# Designing a minibinder against a FeoA family protein

The target is a FeoA family protein from Candidatus Chloroploca.

Target sequence: MHTIPSGNDQCHQERGPGQRLAMHIADETTLPLSLVEVGAYVRIVRFSGGMRSAHRLAELGLIPGTELTIITAHGGGMVIGIGDTRLALGRGLAHKVLVTFLERKQ

Starting binder: PPLSLAERVGVILLQILDKLKEKYSKVKLRVRVGGREFEAIYAREGDDDEAYFKLPKDLKGDTLEIEIIEYKIKPKQ

Folding the sequences together gives this model.
């Protein structure tokens, strides 16, 4: 995740009863898109980069909730599919997209 | 299933951009396949390379032409 493991152990940074519940709920596994294997089906959860990268990704249609597949990958970069659309992303942008696996990979 | 032409071109362009990033901090390519033209972009942001481009649908043809139309050489060595 980002810089602070506890703050990026996913989602929550507070401590206390509510914080523990939020951390429990935040056990959903996310990982950088750049590390996802070819053929996987995933959903975008959030971005880990700055505003400039988020704007570039949004211009490409990559927003939280978007479902996509990994079509092929080379050198940390990849071609992904969103429906009929194909996007090529270099490692840097792909690394900033945090995703979770969907249960139906085709 | 086998990769489409667009997907194969996408991979080739990523490989080309990976090589170009050794010398350039920014590169914009004009790419032409058959009658379709699009741009592929790489720019360095901090320590990470950021390459991206949308692949045209329904690419057809057997030639791939690539031209660097904008670049910036890495500032230090």
């Amino acid at each position: 995740m980002h810089t602070i493991p506890s703050g990026n152990d996913q989602c929550h940074q507070e401590r206390g009863p509510g914080q523990r519940l939020a951390m429990h709920i935040a056990d959903e596994t996310t990982l950088p898109l750049s590390l996802v294997e070819v053929g996987a089906y995933v959903r975008i959860v959030r971005f880990s980069g700055g505003m400039r990268s988020a704007h570039r990704l949004a211009e490409l249609g990559l927003i939280p909730g978007t479902e996509l597949t990994i079509i092929t990958a080379h050198g940390g970069g990849m071609v992904i599919g969103i429906g009929d659309t194909r996007l090529a992303l270099g490692r840097g942008l792909a690394h900033k997209v945090l995703v979770t696996f969907l249960e139906r990979k085709q | 299933p086998p990769l489409s032409l667009a997907e194969r071109v996408g991979v080739i362009l990523l490989q080309i951009l990976d090589k170009l990033k050794e010398k350039y901090s920014k590169v914009k390519l004009r790419v032409r396949v058959g009658g379709r033209e699009f741009e592929a972009i790489y720019a360095r942001e901090g320590d990470d390379d950021e390459a991206y481009f949308k692949l045209p649908k329904d690419l057809k043809g057997d030639t791939l032409e690539i031209e660097i139309i904008e670049y910036k050489i890495k500032p230090k060595q």

All structures here are computed, so every effect on binding is a prediction rather than a measurement.

## The helix and the strands

Problem 1. The binder takes leucine in place of Gly10 and aspartate in place of Glu45. Its helix residue Gly10 only grazes target Val79, while its strand residue Glu45 forms salt bridges with target Arg52 and Arg56. Do these mutations loosen its hold?

Solution. No, the predicted hold becomes firmer, and this variant becomes the parent, the design that trials build on. Binder Leu10 nestles against target Val79, Arg86, Leu87 and Ala88, while the aspartate bridges only to target Arg52. Leucine plausibly fills an empty space, though neither mutation is tested alone.

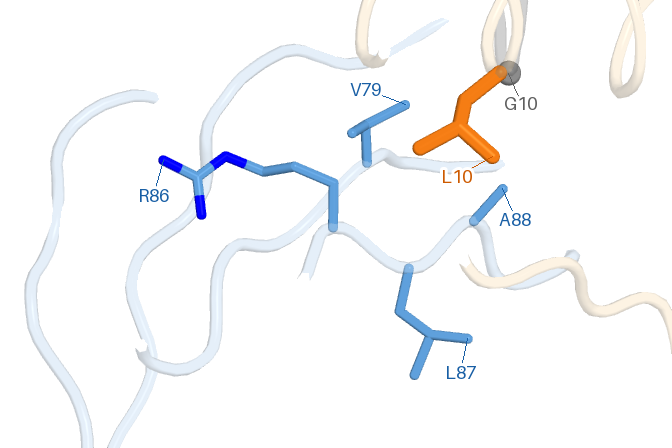
Leucine in place of Gly10, with the old residue gray, the new one orange, and target Val79, Arg86, Leu87 and Ala88 blue. In every panel, a dashed line is a polar contact in that particular model; some don't hold up in repeat predictions, and the text doesn't count them.

Problem 2. Binder Leu55 shares a backbone hydrogen bond with target Arg86. With glutamate in place of Leu55, does the variant bind more tightly than the parent?

Solution. No; predicted binding is far weaker, and leucine stays. Glutamate touches target Arg86 without forming a salt bridge, and the backbone bond disappears, as do hydrogen bonds to target His74 and Gly76. The charge may unsettle the pairing between binder and target strands.

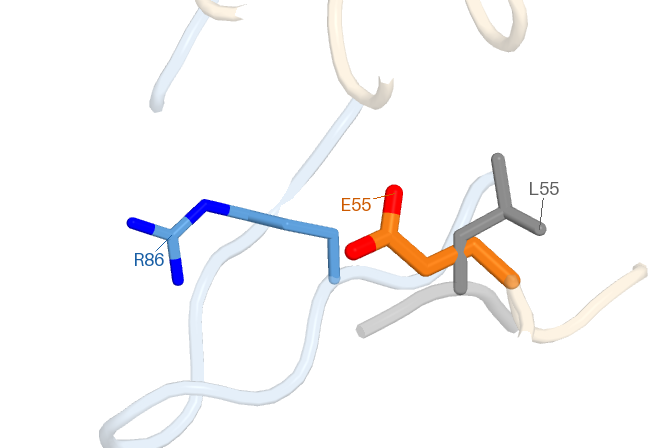
Glutamate in place of Leu55, beside target Arg86.

Problem 3. This trial puts glutamate in place of Asp49 and alanine in place of Lys57. The aspartate brushes target Gly92 and Leu93; the lysine, in a loop, bonds backbone to backbone with target Asp84 and lies against target Arg86. Would dropping this pair mean missing a better binder?

Solution. Yes, keep both; predicted binding improves. Alanine preserves those loop contacts, and glutamate remains peripheral. Removing a positive charge beside target Arg86 probably eases repulsion, although either mutation could contribute.

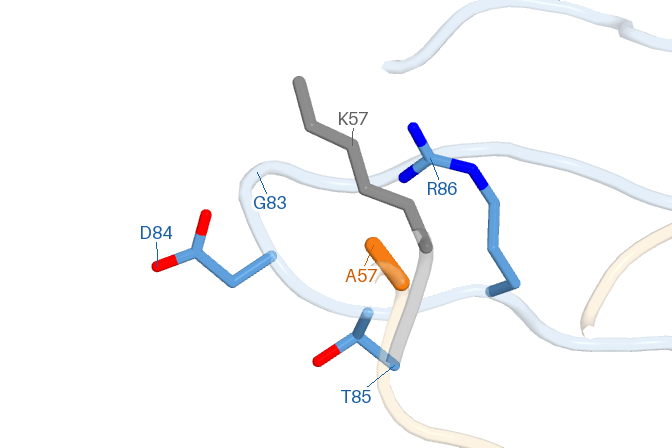
Alanine in place of Lys57, near target Asp84, Thr85 and Arg86.

Problem 4. Binder Leu3 touches target Thr72, and binder Leu14, on the helix, meets target His74, Gly77, Met78 and Ala88. Is a variant with phenylalanine in place of Leu3 and tyrosine in place of Leu14 predicted to bind more strongly?

Solution. No, it appears to bind far more weakly, and the parent stands. The variant cannot be placed reliably on the target, so its contacts are unknown. Crowding by the larger rings is one possibility.

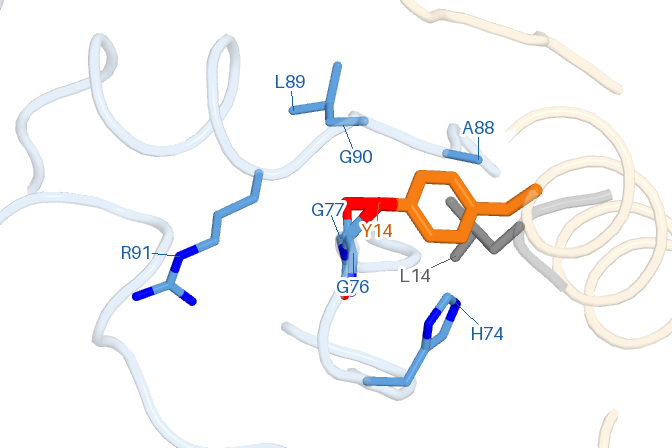
Tyrosine in place of Leu14, with target His74, Gly77 and Ala88.

## The paired strand and its neighbors

Problem 5. Binder Phe53 rests against target Ala88 and shares a backbone hydrogen bond with it. Give a verdict on leucine in place of Phe53: tighter, looser or the same?

Solution. Tighter, by prediction, so leucine joins the parent. The backbone bond survives while the packing contact goes. The ring seems dispensable, but the contacts do not explain the gain.

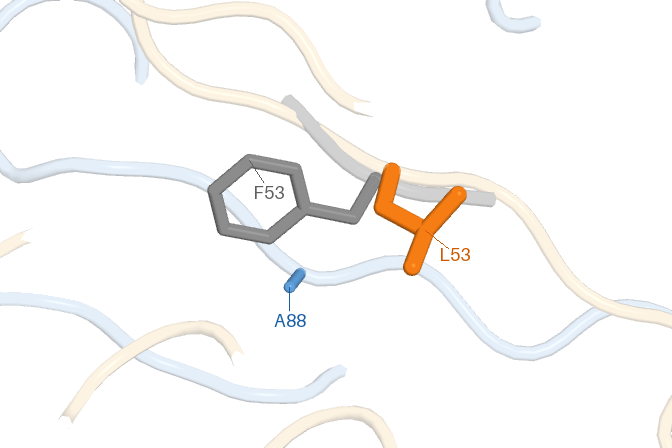
Leucine in place of Phe53, beside target Ala88.

Problem 6. Binder Leu10 covers target Val79 and Arg86 through Ala88. Binder Tyr52 hydrogen-bonds to target Arg56 and leans on target Leu60 and Leu93. Do histidine in place of Leu10 and glutamate in place of Tyr52 affect binding?

Solution. They seem to: predicted binding weakens sharply, and both are discarded. No trustworthy bound arrangement emerges. Both mutations put polar groups where nonpolar surfaces meet in the parent, so either could be responsible.

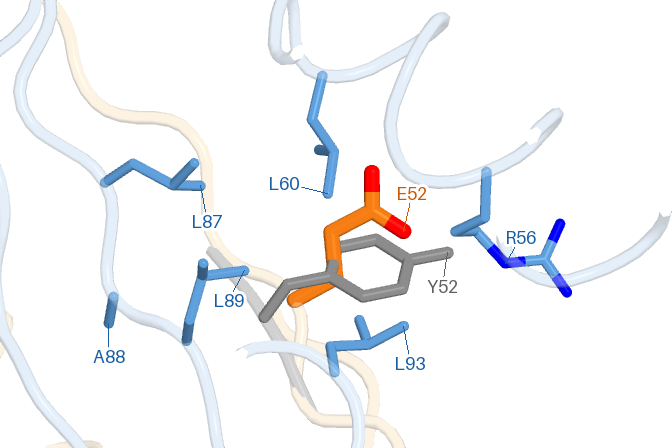
Glutamate in place of Tyr52, laid onto the parent's pose, with target Arg56, Leu60 and Leu93.

Problem 7. Consider proline in place of Ala6 and valine in place of Glu50. The alanine touches target Arg86; the glutamate contacts target Leu93 and forms a salt bridge with target Arg56. Do the mutations reduce the binder's hold?

Solution. Yes, the modeled hold is reduced, and neither is kept. Proline still touches target Arg86 and valine target Arg56, but the salt bridge is gone. That loss, or proline straining the helix, could explain the decline.

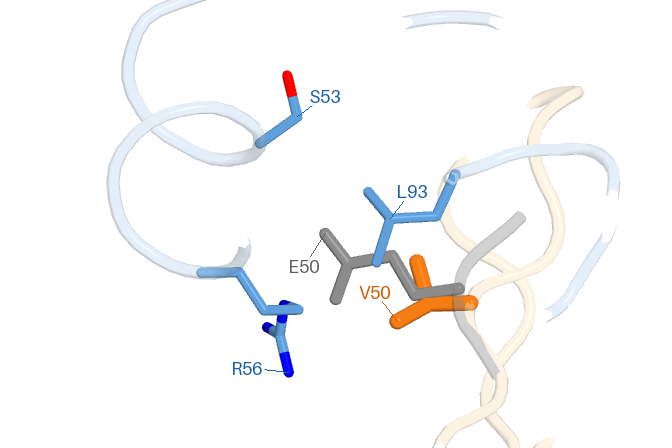
Valine in place of Glu50, among target Ser53, Arg56 and Leu93.

Problem 8. Gln15, on the binder's helix, lies against target His74. Does glutamate in place of Gln15 give tighter binding than the parent's?

Solution. No, predicted binding is essentially unchanged, and glutamine stays. Glutamate keeps the contact, perhaps because its shape is so similar. An added hydrogen bond from binder Asp18 to the backbone of target Gly76 brings no evident benefit.

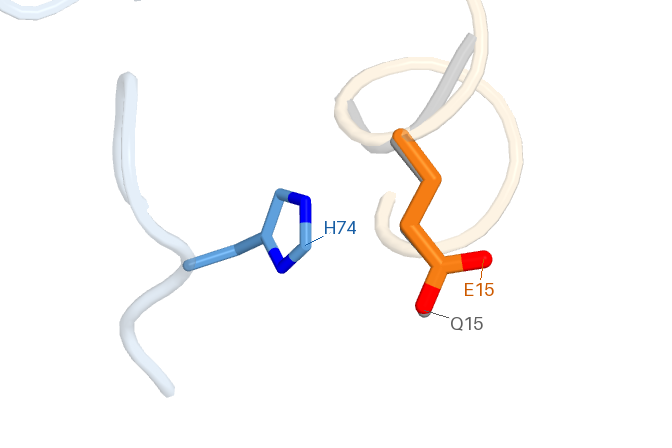
Glutamate in place of Gln15, beside target His74.

Problem 9. Lys54, on the binder's paired strand, touches target Thr85. Would passing over tryptophan in place of Lys54 mean missing a better binder?

Solution. No, drop it; predicted binding declines steeply. Tryptophan meets target Leu87 instead, and binder Asp48 loses its salt bridge to target Arg52. The rigid ring may fit poorly where flexible lysine sits, though the contacts hardly explain so large a loss.

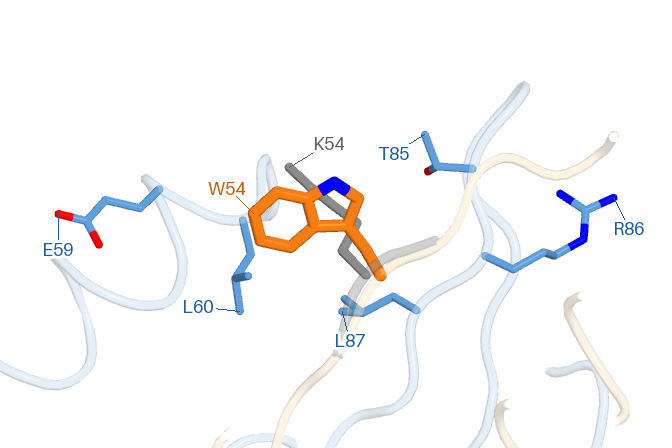
Tryptophan in place of Lys54, with target Glu59, Thr85 and Leu87.

Problem 10. Binder Leu53 holds target Ala88 through a backbone hydrogen bond alone. Is the variant with valine in place of Leu53 predicted to bind more strongly?

Solution. Yes, it appears to, and valine is carried forward. It keeps the bond and restores packing against target Ala88, although binder Asp48 loses its bridge to target Arg52. Valine branches close to the backbone and favors strands, which may steady the pairing.

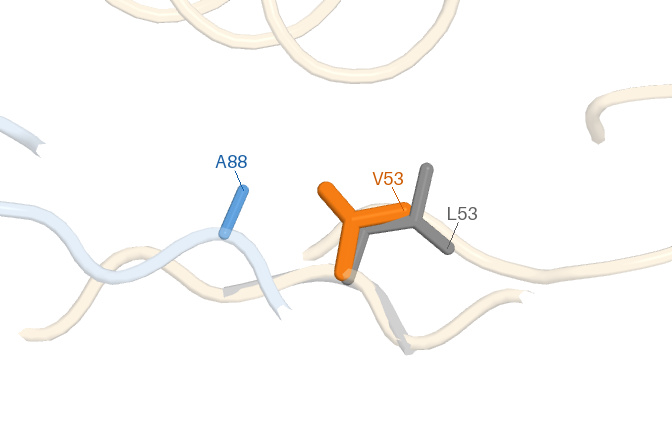
Valine in place of Leu53, beside target Ala88.

## The helix near target Met78

Problem 11. Binder Leu14 now contacts target Met78 and Ala88, while binder Pro56 only skims target Asp84. With alanine in place of Leu14 and glycine in place of Pro56, is binding tighter, looser or the same?

Solution. Much looser, as modeled, so the parent remains. Alanine touches target His74 instead of leucine's partners, and glycine stays marginal. Lost nonpolar packing and a floppier backbone are both plausible causes.

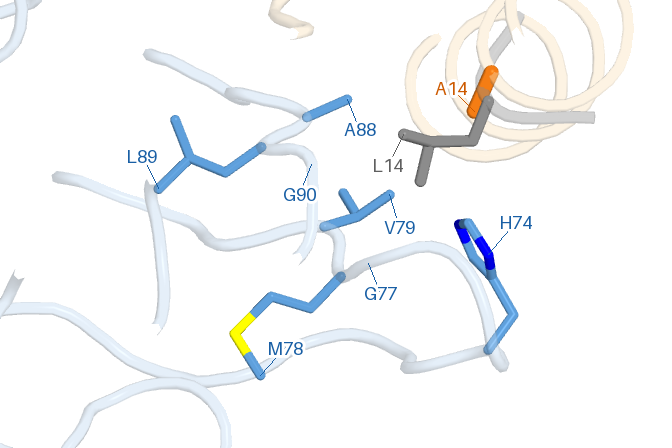
Alanine in place of Leu14, with target His74, Met78 and Ala88.

Problem 12. Take threonine in place of Leu14 and arginine in place of Glu50. The leucine meets target Met78 and Ala88; the glutamate pairs with target Arg56 and touches target Leu93. Is binding affected?

Solution. It seems so: computed binding weakens greatly, and neither mutation stays. Threonine trades leucine's contacts for packing and a hydrogen bond with target His74. Arginine still reaches target Leu93 but brings positive charge beside target Arg56. Repulsion may compound the loss of leucine.

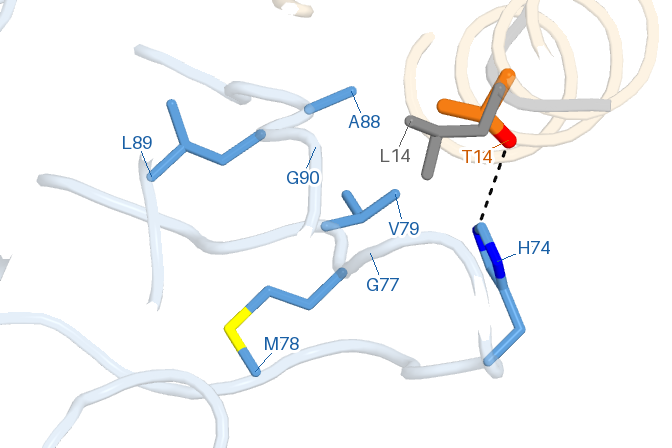
Threonine in place of Leu14, with target His74, Met78 and Ala88.

Problem 13. From the same parent contacts, the binder takes serine in place of Leu14 and tryptophan in place of Glu50. Does its hold weaken?

Solution. Yes, the predicted hold is greatly reduced, and the parent stands. Serine scarcely reaches target His74 and Ala88. Tryptophan spreads across target Arg52, Arg56 and Leu93, which apparently cannot offset losing both the salt bridge and leucine's packing.

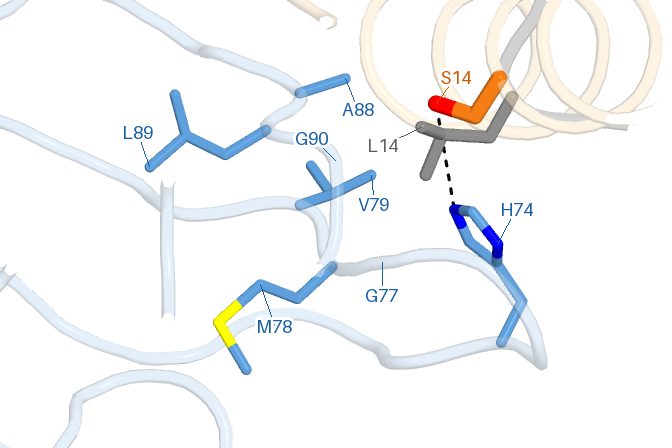
Serine in place of Leu14, with target His74, Met78 and Ala88.

## Around target Leu60 and His74

Problem 14. Binder Tyr52 lies against target Arg56, Leu60 and Leu93, hydrogen-bonding to the arginine. Does leucine in place of Tyr52 tighten binding?

Solution. No; predicted binding is far weaker, and tyrosine stays. Leucine touches the same residues but cannot make the hydrogen bond. This lone mutation suggests that nonpolar contact is insufficient here: the hydroxyl, the flat ring or both probably matter.

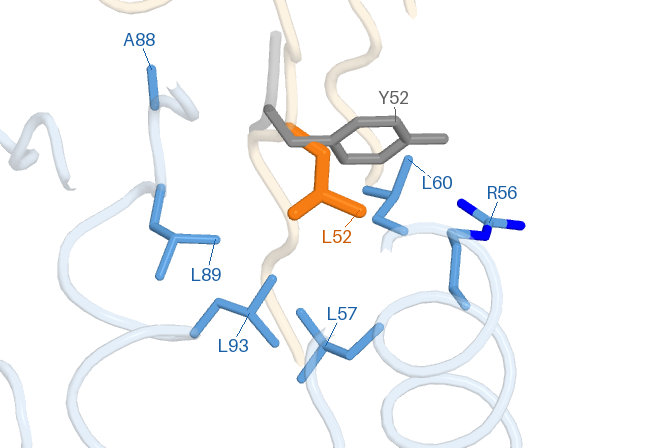
Leucine in place of Tyr52, among target Arg56, Leu60 and Leu93.

Problem 15. Binder Gln15 still touches target His74, but the parent now carries Val53. Would skipping glutamate in place of Gln15 mean missing a better binder?

Solution. No, it is expected to bind about the same, and it is not adopted. Glutamate keeps the contact and adds a hydrogen bond to target His74, which may merely replace bonds to water.

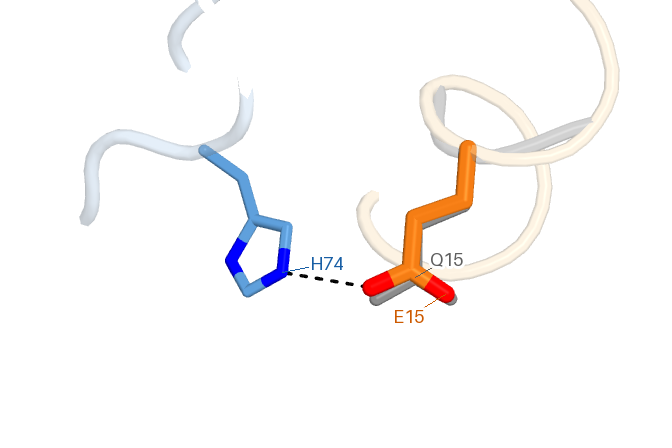
Glutamate in place of Gln15, next to target His74.

Problem 16. Binder Tyr52 engages target Arg56, Leu60 and Leu93, and binder Val53 engages target Ala88. Is a variant with serine in place of Tyr52 and asparagine in place of Val53 predicted to bind more strongly?

Solution. No, it appears far weaker and is set aside. Both positions keep their hydrogen bonds, but only their packing against target Leu60 survives. Hydrogen bonds alone seem insufficient, though the two mutations' effects cannot be separated.

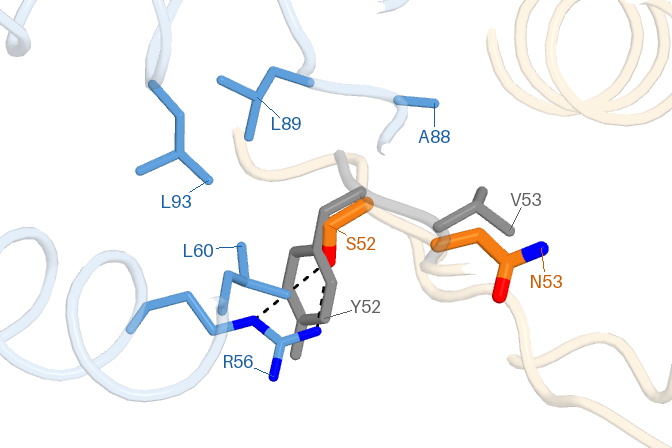
Serine in place of Tyr52 and asparagine in place of Val53, with target Arg56, Leu60, Ala88 and Leu93.

## The whole interface

The best design comes from trial 10: PPLSLAERVLVILLQILDKLKEKYSKVKLRVRVGGREFEAIYARDGDDEEAYVKLPADLKGDTLEIEIIEYKIKPKQ

It carries Leu10, Asp45, Glu49, Val53 and Ala57, and is predicted to bind far better than the starting binder, through a confidently modeled interface.

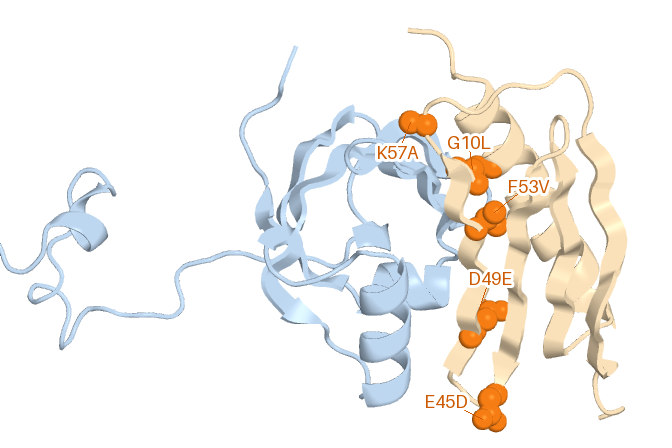
The final complex, with the target pale blue, the binder pale orange and side chains that differ from the start as orange spheres.

The predictions favor a binder whose backbone at positions 51, 53, 55 and 57 pairs with target Gly90, Ala88, Arg86 and Asp84. Along that stretch they prefer tyrosine at 52 for combined packing and hydrogen bonding, compact valine at 53, lysine over tryptophan at 54, and leucine over glutamate at 55.

Paired mutations suggest, less firmly, leucines at binder positions 10 and 14 to cover target Met78, Val79 and Ala88, glutamate at binder position 50 facing target Arg56, and a small neutral residue at binder position 57. Binder position 15 accepts glutamine or glutamate. The predictions discourage positive charge beside target Arg56 or Arg86, and small or polar replacements for the binder's interface leucines.